# Recognition of a phage portal protein by a nanobody

A surface built from loops and the sides of helices poses a mixed chemical problem. Its nonpolar groups can be buried with profit, but its charged side chains and exposed backbone need new partners for any water they lose. Here a nanobody (VHH) meets such a site on a phage portal protein from Paenibacillus, or possibly one domain of it. All structures and binding outcomes here are computed predictions, and none has been measured.

Target sequence: MKLYPASIGVVNVEEIKQGIAKRLKELFPAASVYTEQVEQGFTKPAFFVRQTEGAQKHVMNRRYIRTGTFDIAYFPVPGSSQLIRDCETVRDTLYERLELIPWEGHTYRSSGMRYTLADNVLHFYVSFEVHVMRPKEAVPTMRNLVQEEHIRHD

Starting nanobody: QVQLVESGGGSVQAGGSLRLSCAASGNISNILAMGWFRQGPGKEREGVASIITGDGSTYYTDSVKGRFTISQDNAKNTIYLQMNSLKPEDTAMYFCAGISRILFKPLDPNEYNYWGRGTQVTVSS

Residues are numbered sequentially along each chain, not by an antibody scheme. Substitutions are always in the nanobody, and each trial is compared with the parent sequence, the best design so far.

Trial 1. Threonine replaces Asp55, a CDR2 residue salt-bridged to the target's Lys25, and asparagine replaces Phe104, a CDR3 residue resting on the target's Pro29 and Ala30. By the model, the variant is far less likely to bind, and it is set aside. No reliable complex emerges. Losing either the charge pair or the nonpolar cover could be responsible.

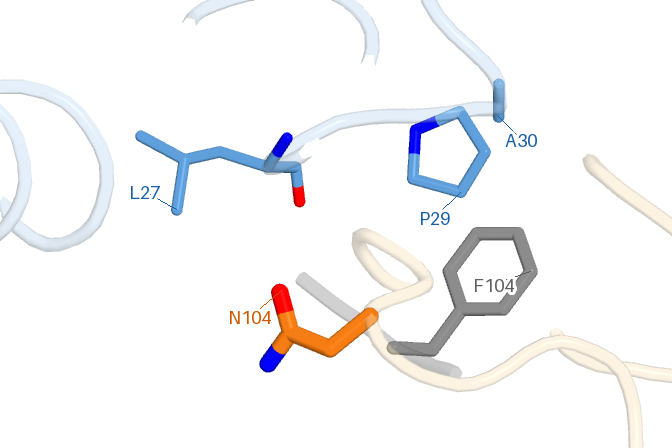
Asparagine in place of Phe104, laid onto the parent's pose near target Leu27, Pro29 and Ala30, with the old side chain gray, the new one orange and the target blue. In every panel, a dashed line is a polar contact in that particular model; the text counts only contacts that most of the models share.

Trial 2. Phenylalanine takes the place of Tyr59 in CDR2, which grazes the target's Pro29. In CDR3, threonine replaces Ser100 and aspartate replaces Asn113, neither in steady contact. The model finds this design more likely to bind, and it becomes the parent sequence. Phe59 still grazes Pro29, Thr100 just reaches the target's Asp86, and Asp113 remains uninvolved. Such small differences do not explain the gain.

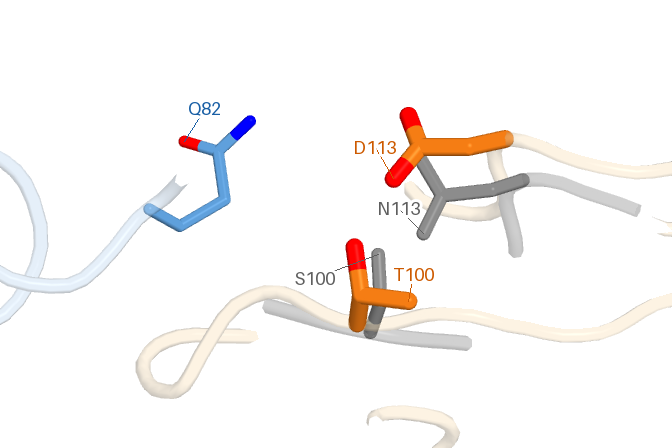
Threonine in place of Ser100 and aspartate in place of Asn113, with target Gln82.

Trial 3. Tryptophan replaces both Asn30, a CDR1 residue against the target's Ser80, and Leu103, a CDR3 residue against its Phe28 and Thr89. Threonine replaces Arg101, which brushes its Asp86. Binding becomes much less likely in the model, so the parent stays. The nanobody has no dependable placement. An indole may fit poorly where leucine sat, though the other substitutions could contribute.

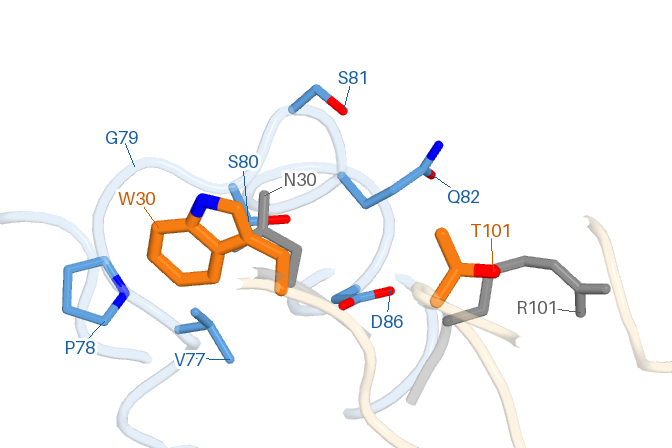
Tryptophan in place of Asn30 and threonine in place of Arg101, laid onto the parent's pose near target Ser80, Gln82 and Asp86.

Trial 4. Tyrosine goes in place of Leu32, which lies in CDR1 against the target's Ala30 and Pro45, and alanine in place of Asp55, the partner of its Lys25. The result is far less likely to bind, by the model, and is dropped. Its orientation is uncertain. Alanine cannot form the salt bridge, and tyrosine may not match the space that leucine fills.

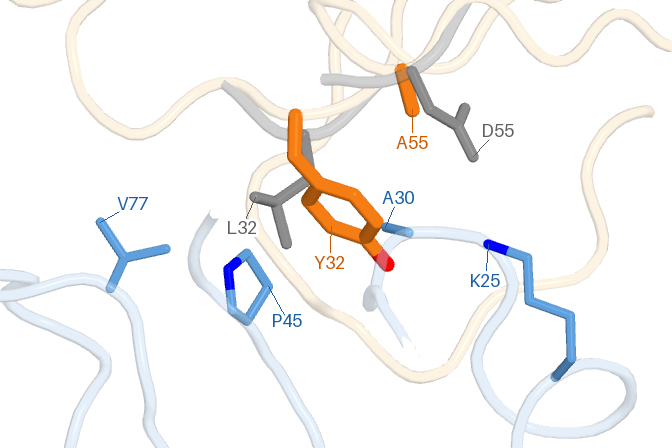
Tyrosine in place of Leu32 and alanine in place of Asp55, laid onto the parent's pose near target Lys25, Ala30 and Pro45.

Trial 5. Leu32, on the target's Ala30 and Pro45, becomes isoleucine, and Leu103, on its Phe28 and Thr89, becomes lysine. The modelled likelihood of binding falls steeply, and the parent is kept. No trustworthy arrangement is found. A charge is probably costly against a phenyl ring, although isoleucine's different branching may matter too.

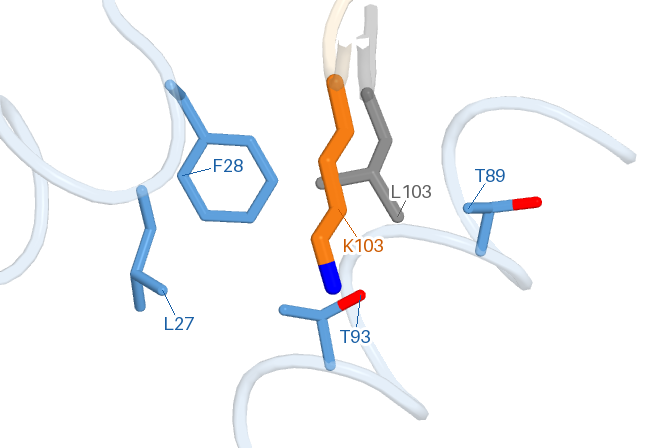
Lysine in place of Leu103, with target Leu27, Phe28, Thr89 and Thr93.

Trial 6. In CDR2, alanine replaces Ile52, which covers the target's Pro29 and Ala30, and serine replaces Gly54, which has no lasting contact. This pair is more likely to bind, by the model, and is carried forward. Ala52 keeps only the Ala30 contact. Ser54 hydrogen-bonds to the backbone of Ala30, and through its own backbone to the target's Thr43. Elsewhere, the nanobody's Ser57 bonds to Lys25, Phe59 settles on Pro29 and Ile102 reaches Thr89. The smaller residue may let CDR2 approach while serine secures it, but their shares cannot be separated.

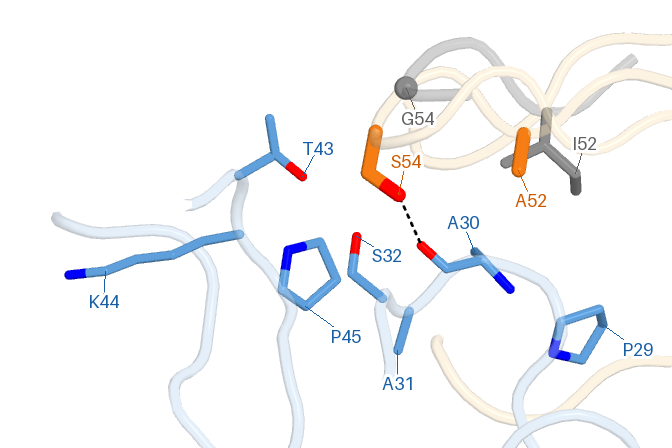
Serine in place of Gly54 and alanine in place of Ile52, with target Pro29, Ala30 and Thr43.

Trial 7. Isoleucine is put in place of both Leu103, against the target's Phe28 and Thr89, and Phe104, against its Pro29 and Ala30. The model rates the variant much less likely to bind, and it is not retained. No convincing complex forms. Both side chains remain nonpolar, which suggests that shape matters at one or both positions.

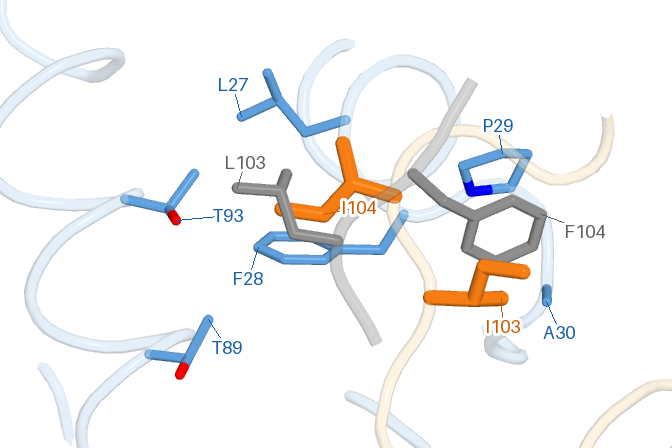
Isoleucine in place of Leu103 and Phe104, with target Phe28, Pro29, Ala30 and Thr89.

Trial 8. Glutamate replaces Leu32, now lying on the target's Pro45. Isoleucine replaces Ser57, bonded to its Lys25, and asparagine replaces Leu103, on its Phe28 and Thr89. By the model, binding is far less likely, and the parent stands. The contacts cannot be read reliably. Each substitution is a plausible mismatch, putting polar groups against nonpolar surface or hydrocarbon beside a charge.

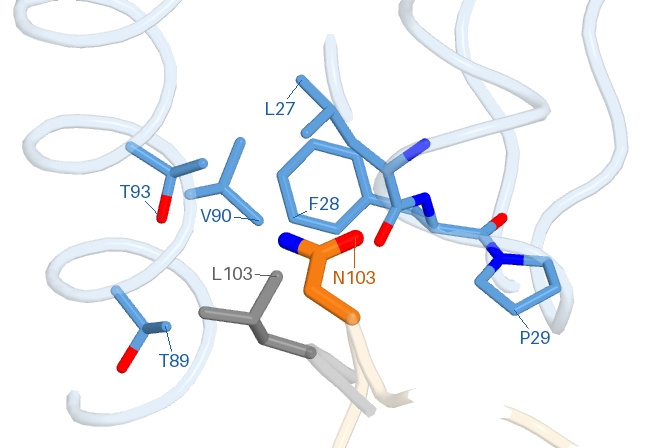
Asparagine in place of Leu103, laid onto the parent's pose near target Phe28, Thr89 and Val90.

Trial 9. Phenylalanine replaces Asn30, beside the target's Ser80. Aspartate replaces Ser54, bonded to its Ala30 and Thr43, and lysine replaces Ser57, bonded to its Lys25. The design is much less likely to bind in the model and is discarded. It takes no well-defined position. Lys57 could repel Lys25, and aspartate cannot normally donate a hydrogen bond as serine does.

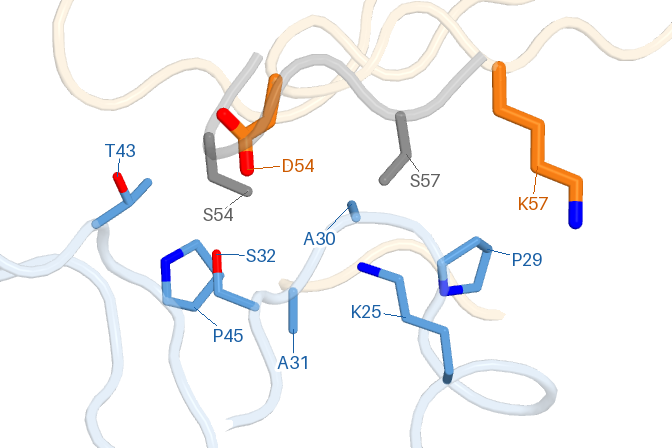
Aspartate in place of Ser54 and lysine in place of Ser57, with target Lys25, Ala30 and Thr43.

Trial 10. Asparagine stands in for Ser29, a CDR1 residue skimming the target's Val77, and tyrosine for Arg101, which now has no steady partner. The model makes this variant far less likely to bind, leaving the parent unchanged. No credible complex results, and the sparse contacts of the old residues do not explain why.

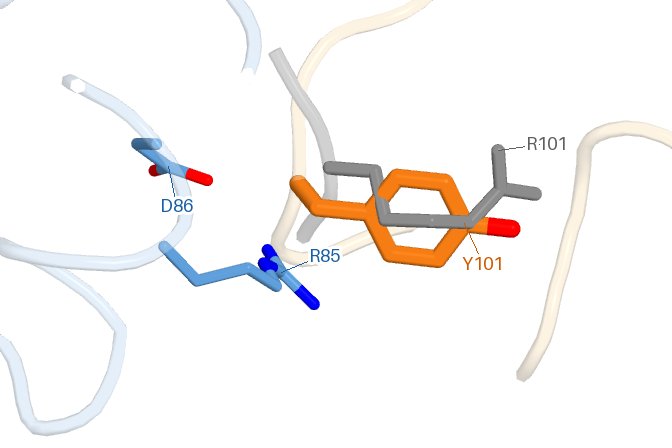
Tyrosine in place of Arg101, laid onto the parent's pose near target Arg85 and Asp86.

Trial 11. Valine replaces Leu32, on the target's Pro45; glutamine replaces the unpaired Arg101; and tyrosine replaces Phe104, on the target's Pro29 and Ala30. Modelled binding is much less likely, and the substitutions are abandoned. The placement is unresolved. Valine shortens a packing side chain and tyrosine adds a hydroxyl needing a partner, but an indirect role for Arg101 is also possible.

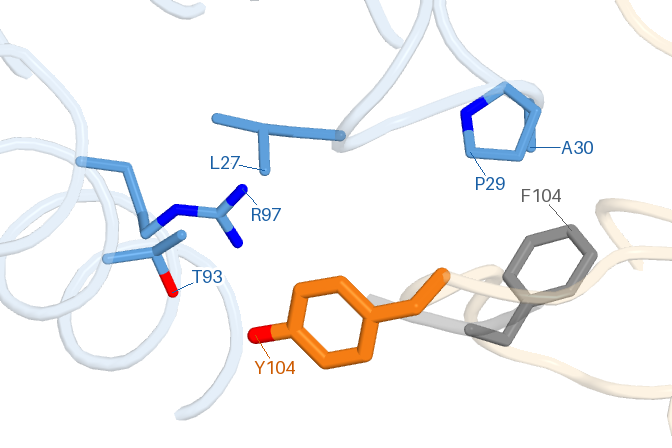
Tyrosine in place of Phe104, laid onto the parent's pose near target Leu27, Pro29 and Ala30.

Trial 12. Tyrosine returns in place of Phe59, and alanine replaces Pro106 in CDR3. Both old residues lie against the target's Pro29. By the model the variant is more likely to bind, and it becomes the parent sequence. Both new residues keep that packing, and Tyr59 adds a hydrogen bond to the backbone of Pro29. Asp55 gains a bond to the target's Ser32, and Leu103 reaches its Leu27. Tyr59 only grazed the target in the starting design, so its hydroxyl may be useful only in the altered surroundings. Ala106 may share the credit.

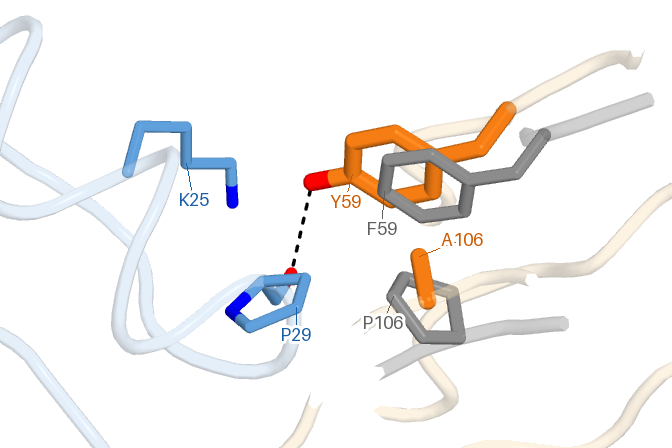
Tyrosine in place of Phe59 and alanine in place of Pro106, with target Lys25 and Pro29.

Trial 13. Threonine replaces Ile28, a CDR1 residue without steady contact, and isoleucine replaces Ala106, on the target's Pro29. This design is less likely to bind, by the model, and the parent remains. Thr28 stays uninvolved, and Ile106 still meets Pro29. Asn30 gains packing on the target's Ser80, and Ser54 a backbone bond to its Thr43. However, Asp55 loses Ser32, Leu103 loses Leu27 and Phe104 loses Pro29. The larger residue at 106 may displace its neighbours.

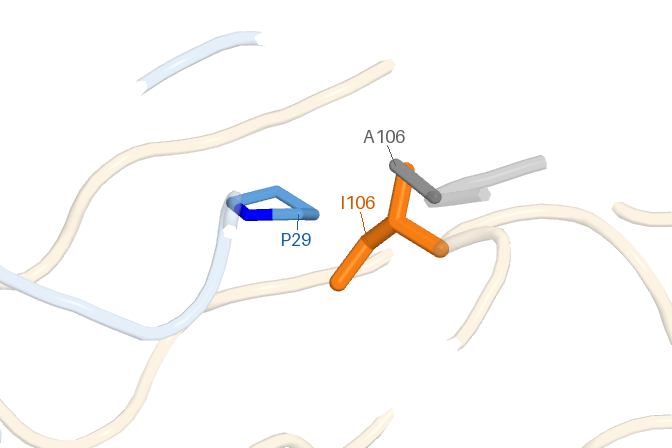
Isoleucine in place of Ala106, with target Pro29.

Trial 14. Tyrosine replaces Asn30, lightly touching the target's Ser80 and Ser81, and asparagine replaces Asp55, paired with its Lys25 and Ser32. Valine replaces Ile102, which nests among its Phe28, Pro45, Asp86, Thr89 and Val90. The model judges binding far less likely, and none is kept. Tyr30 finds no steady partner, Asn55 bonds instead to the backbone of the target's Ala31, and Val102 packs only on its Tyr74. The lost salt bridge and diminished packing are both likely causes.

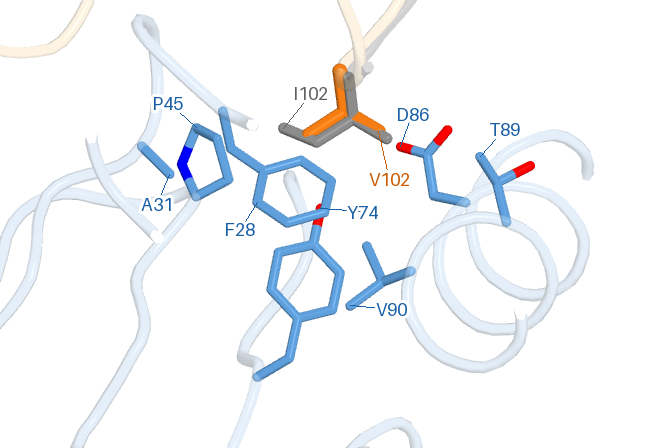
Valine in place of Ile102, with target Phe28, Pro45, Tyr74 and Val90.

Trial 15. Threonine replaces Ile28 and serine replaces Ile99 in CDR3, neither in steady contact, while methionine replaces Phe104, on the target's Pro29 and Ala30. The variant is much less likely to bind, according to the model, and is set aside. The nanobody shifts, and none of the new residues holds the target. Flexible methionine may be a poor substitute for a flat ring, or Ile99 may help shape CDR3.

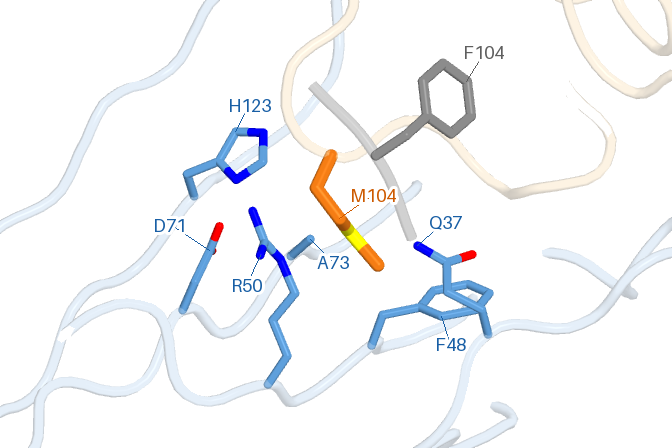
Methionine in place of Phe104, with the parent laid onto the new pose near target Phe48, Arg50 and His123.

Trial 16. Isoleucine again replaces Ala106, on the target's Pro29, now with serine in place of Glu111, a CDR3 residue lacking a steady partner. Binding is far less likely by the model, so the parent is retained. Ile106 keeps Pro29 and Ser111 stays uninvolved, but the nanobody moves. Asp55 loses the target's Ser32, Ile102 its Thr89 and Leu103 its Leu27. The overlap with trial 13 points to crowding by Ile106, though the contacts do not explain the steeper fall.

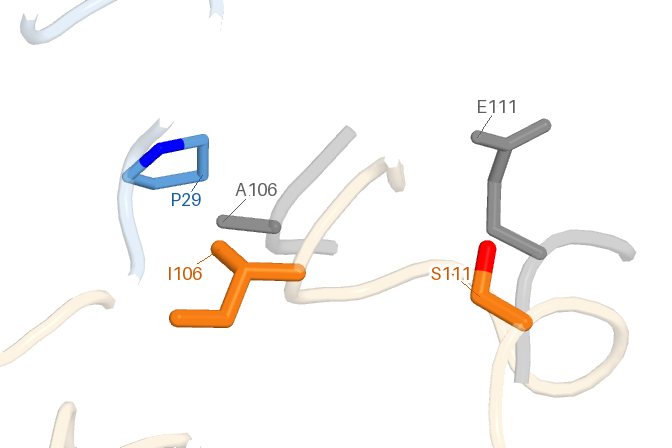
Isoleucine in place of Ala106 and serine in place of Glu111, with target Pro29.

Trial 17. Lysine replaces Ser54, bonded to the backbone of the target's Ala30, and methionine replaces Asp55, paired with its Lys25 and Ser32. Isoleucine replaces Leu103, on its Leu27, Phe28 and Thr89. The model finds the design much less likely to bind, and it is dropped. No firm orientation emerges. Disrupted polar pairing in CDR2 and altered branching in CDR3 could each contribute.

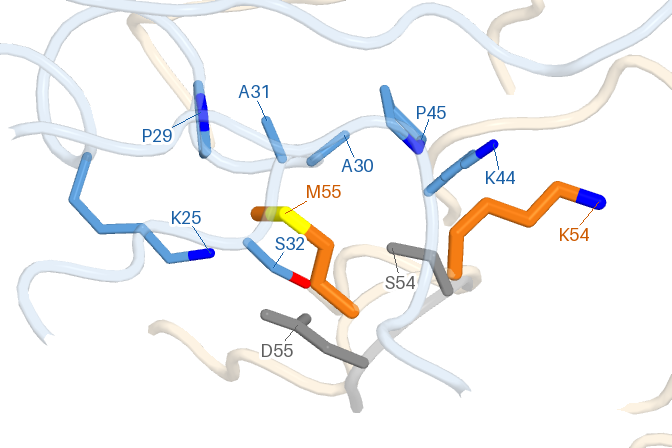
Methionine in place of Asp55 and lysine in place of Ser54, laid onto the parent's pose near target Lys25, Ala30 and Ser32.

The best design is that of trial 12. It differs from the start by Ala52, Ser54, Thr100, Ala106 and Asp113. By the model it is far more likely to bind than the starting nanobody, although its interface is predicted with only moderate confidence.

Final nanobody: QVQLVESGGGSVQAGGSLRLSCAASGNISNILAMGWFRQGPGKEREGVASIATSDGSTYYTDSVKGRFTISQDNAKNTIYLQMNSLKPEDTAMYFCAGITRILFKALDPNEYDYWGRGTQVTVSS

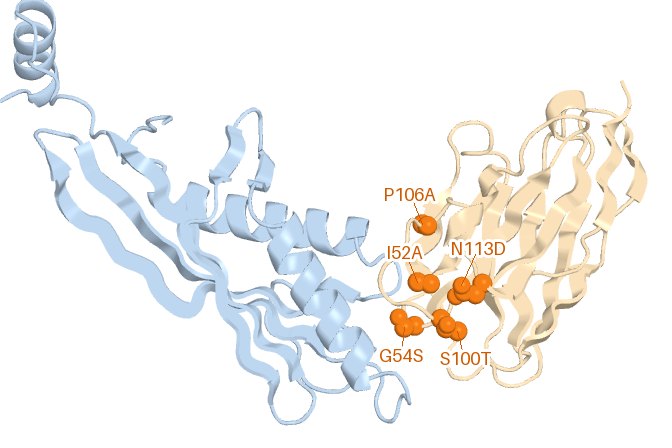
The whole final complex, with the target pale blue, the nanobody pale orange and side chains that differ from the start as orange spheres.

The predictions favor closely fitted nonpolar side chains on and around the target's loop from Phe28 to Ala30. The nanobody's Ile102 sits among Phe28, Pro45, Asp86, Thr89 and Val90. Leu103 covers Leu27, Phe28 and Thr89, Phe104 covers Pro29 and Ala30, and Leu32 rests on Pro45. Small residues are favored at nanobody positions 52 and 106.

Beside this packing, the predictions favor polar partners from CDR2: Asp55 for the target's Lys25 and Ser32, Ser57 for Lys25, and Ser54 and Tyr59 for the backbone of Ala30 and Pro29 respectively.

They disfavor designs that remove the charge at nanobody position 55, replace the serines at 54 or 57 with larger residues, or put isoleucine at 106 or an aromatic ring at 30. Replacing Leu32, Ile102, Leu103 or Phe104, even conservatively, also accompanies large predicted losses, as does replacing Arg101 despite its scant contact. Because every trial combines substitutions, these preferences are inferred from patterns, and none is isolated.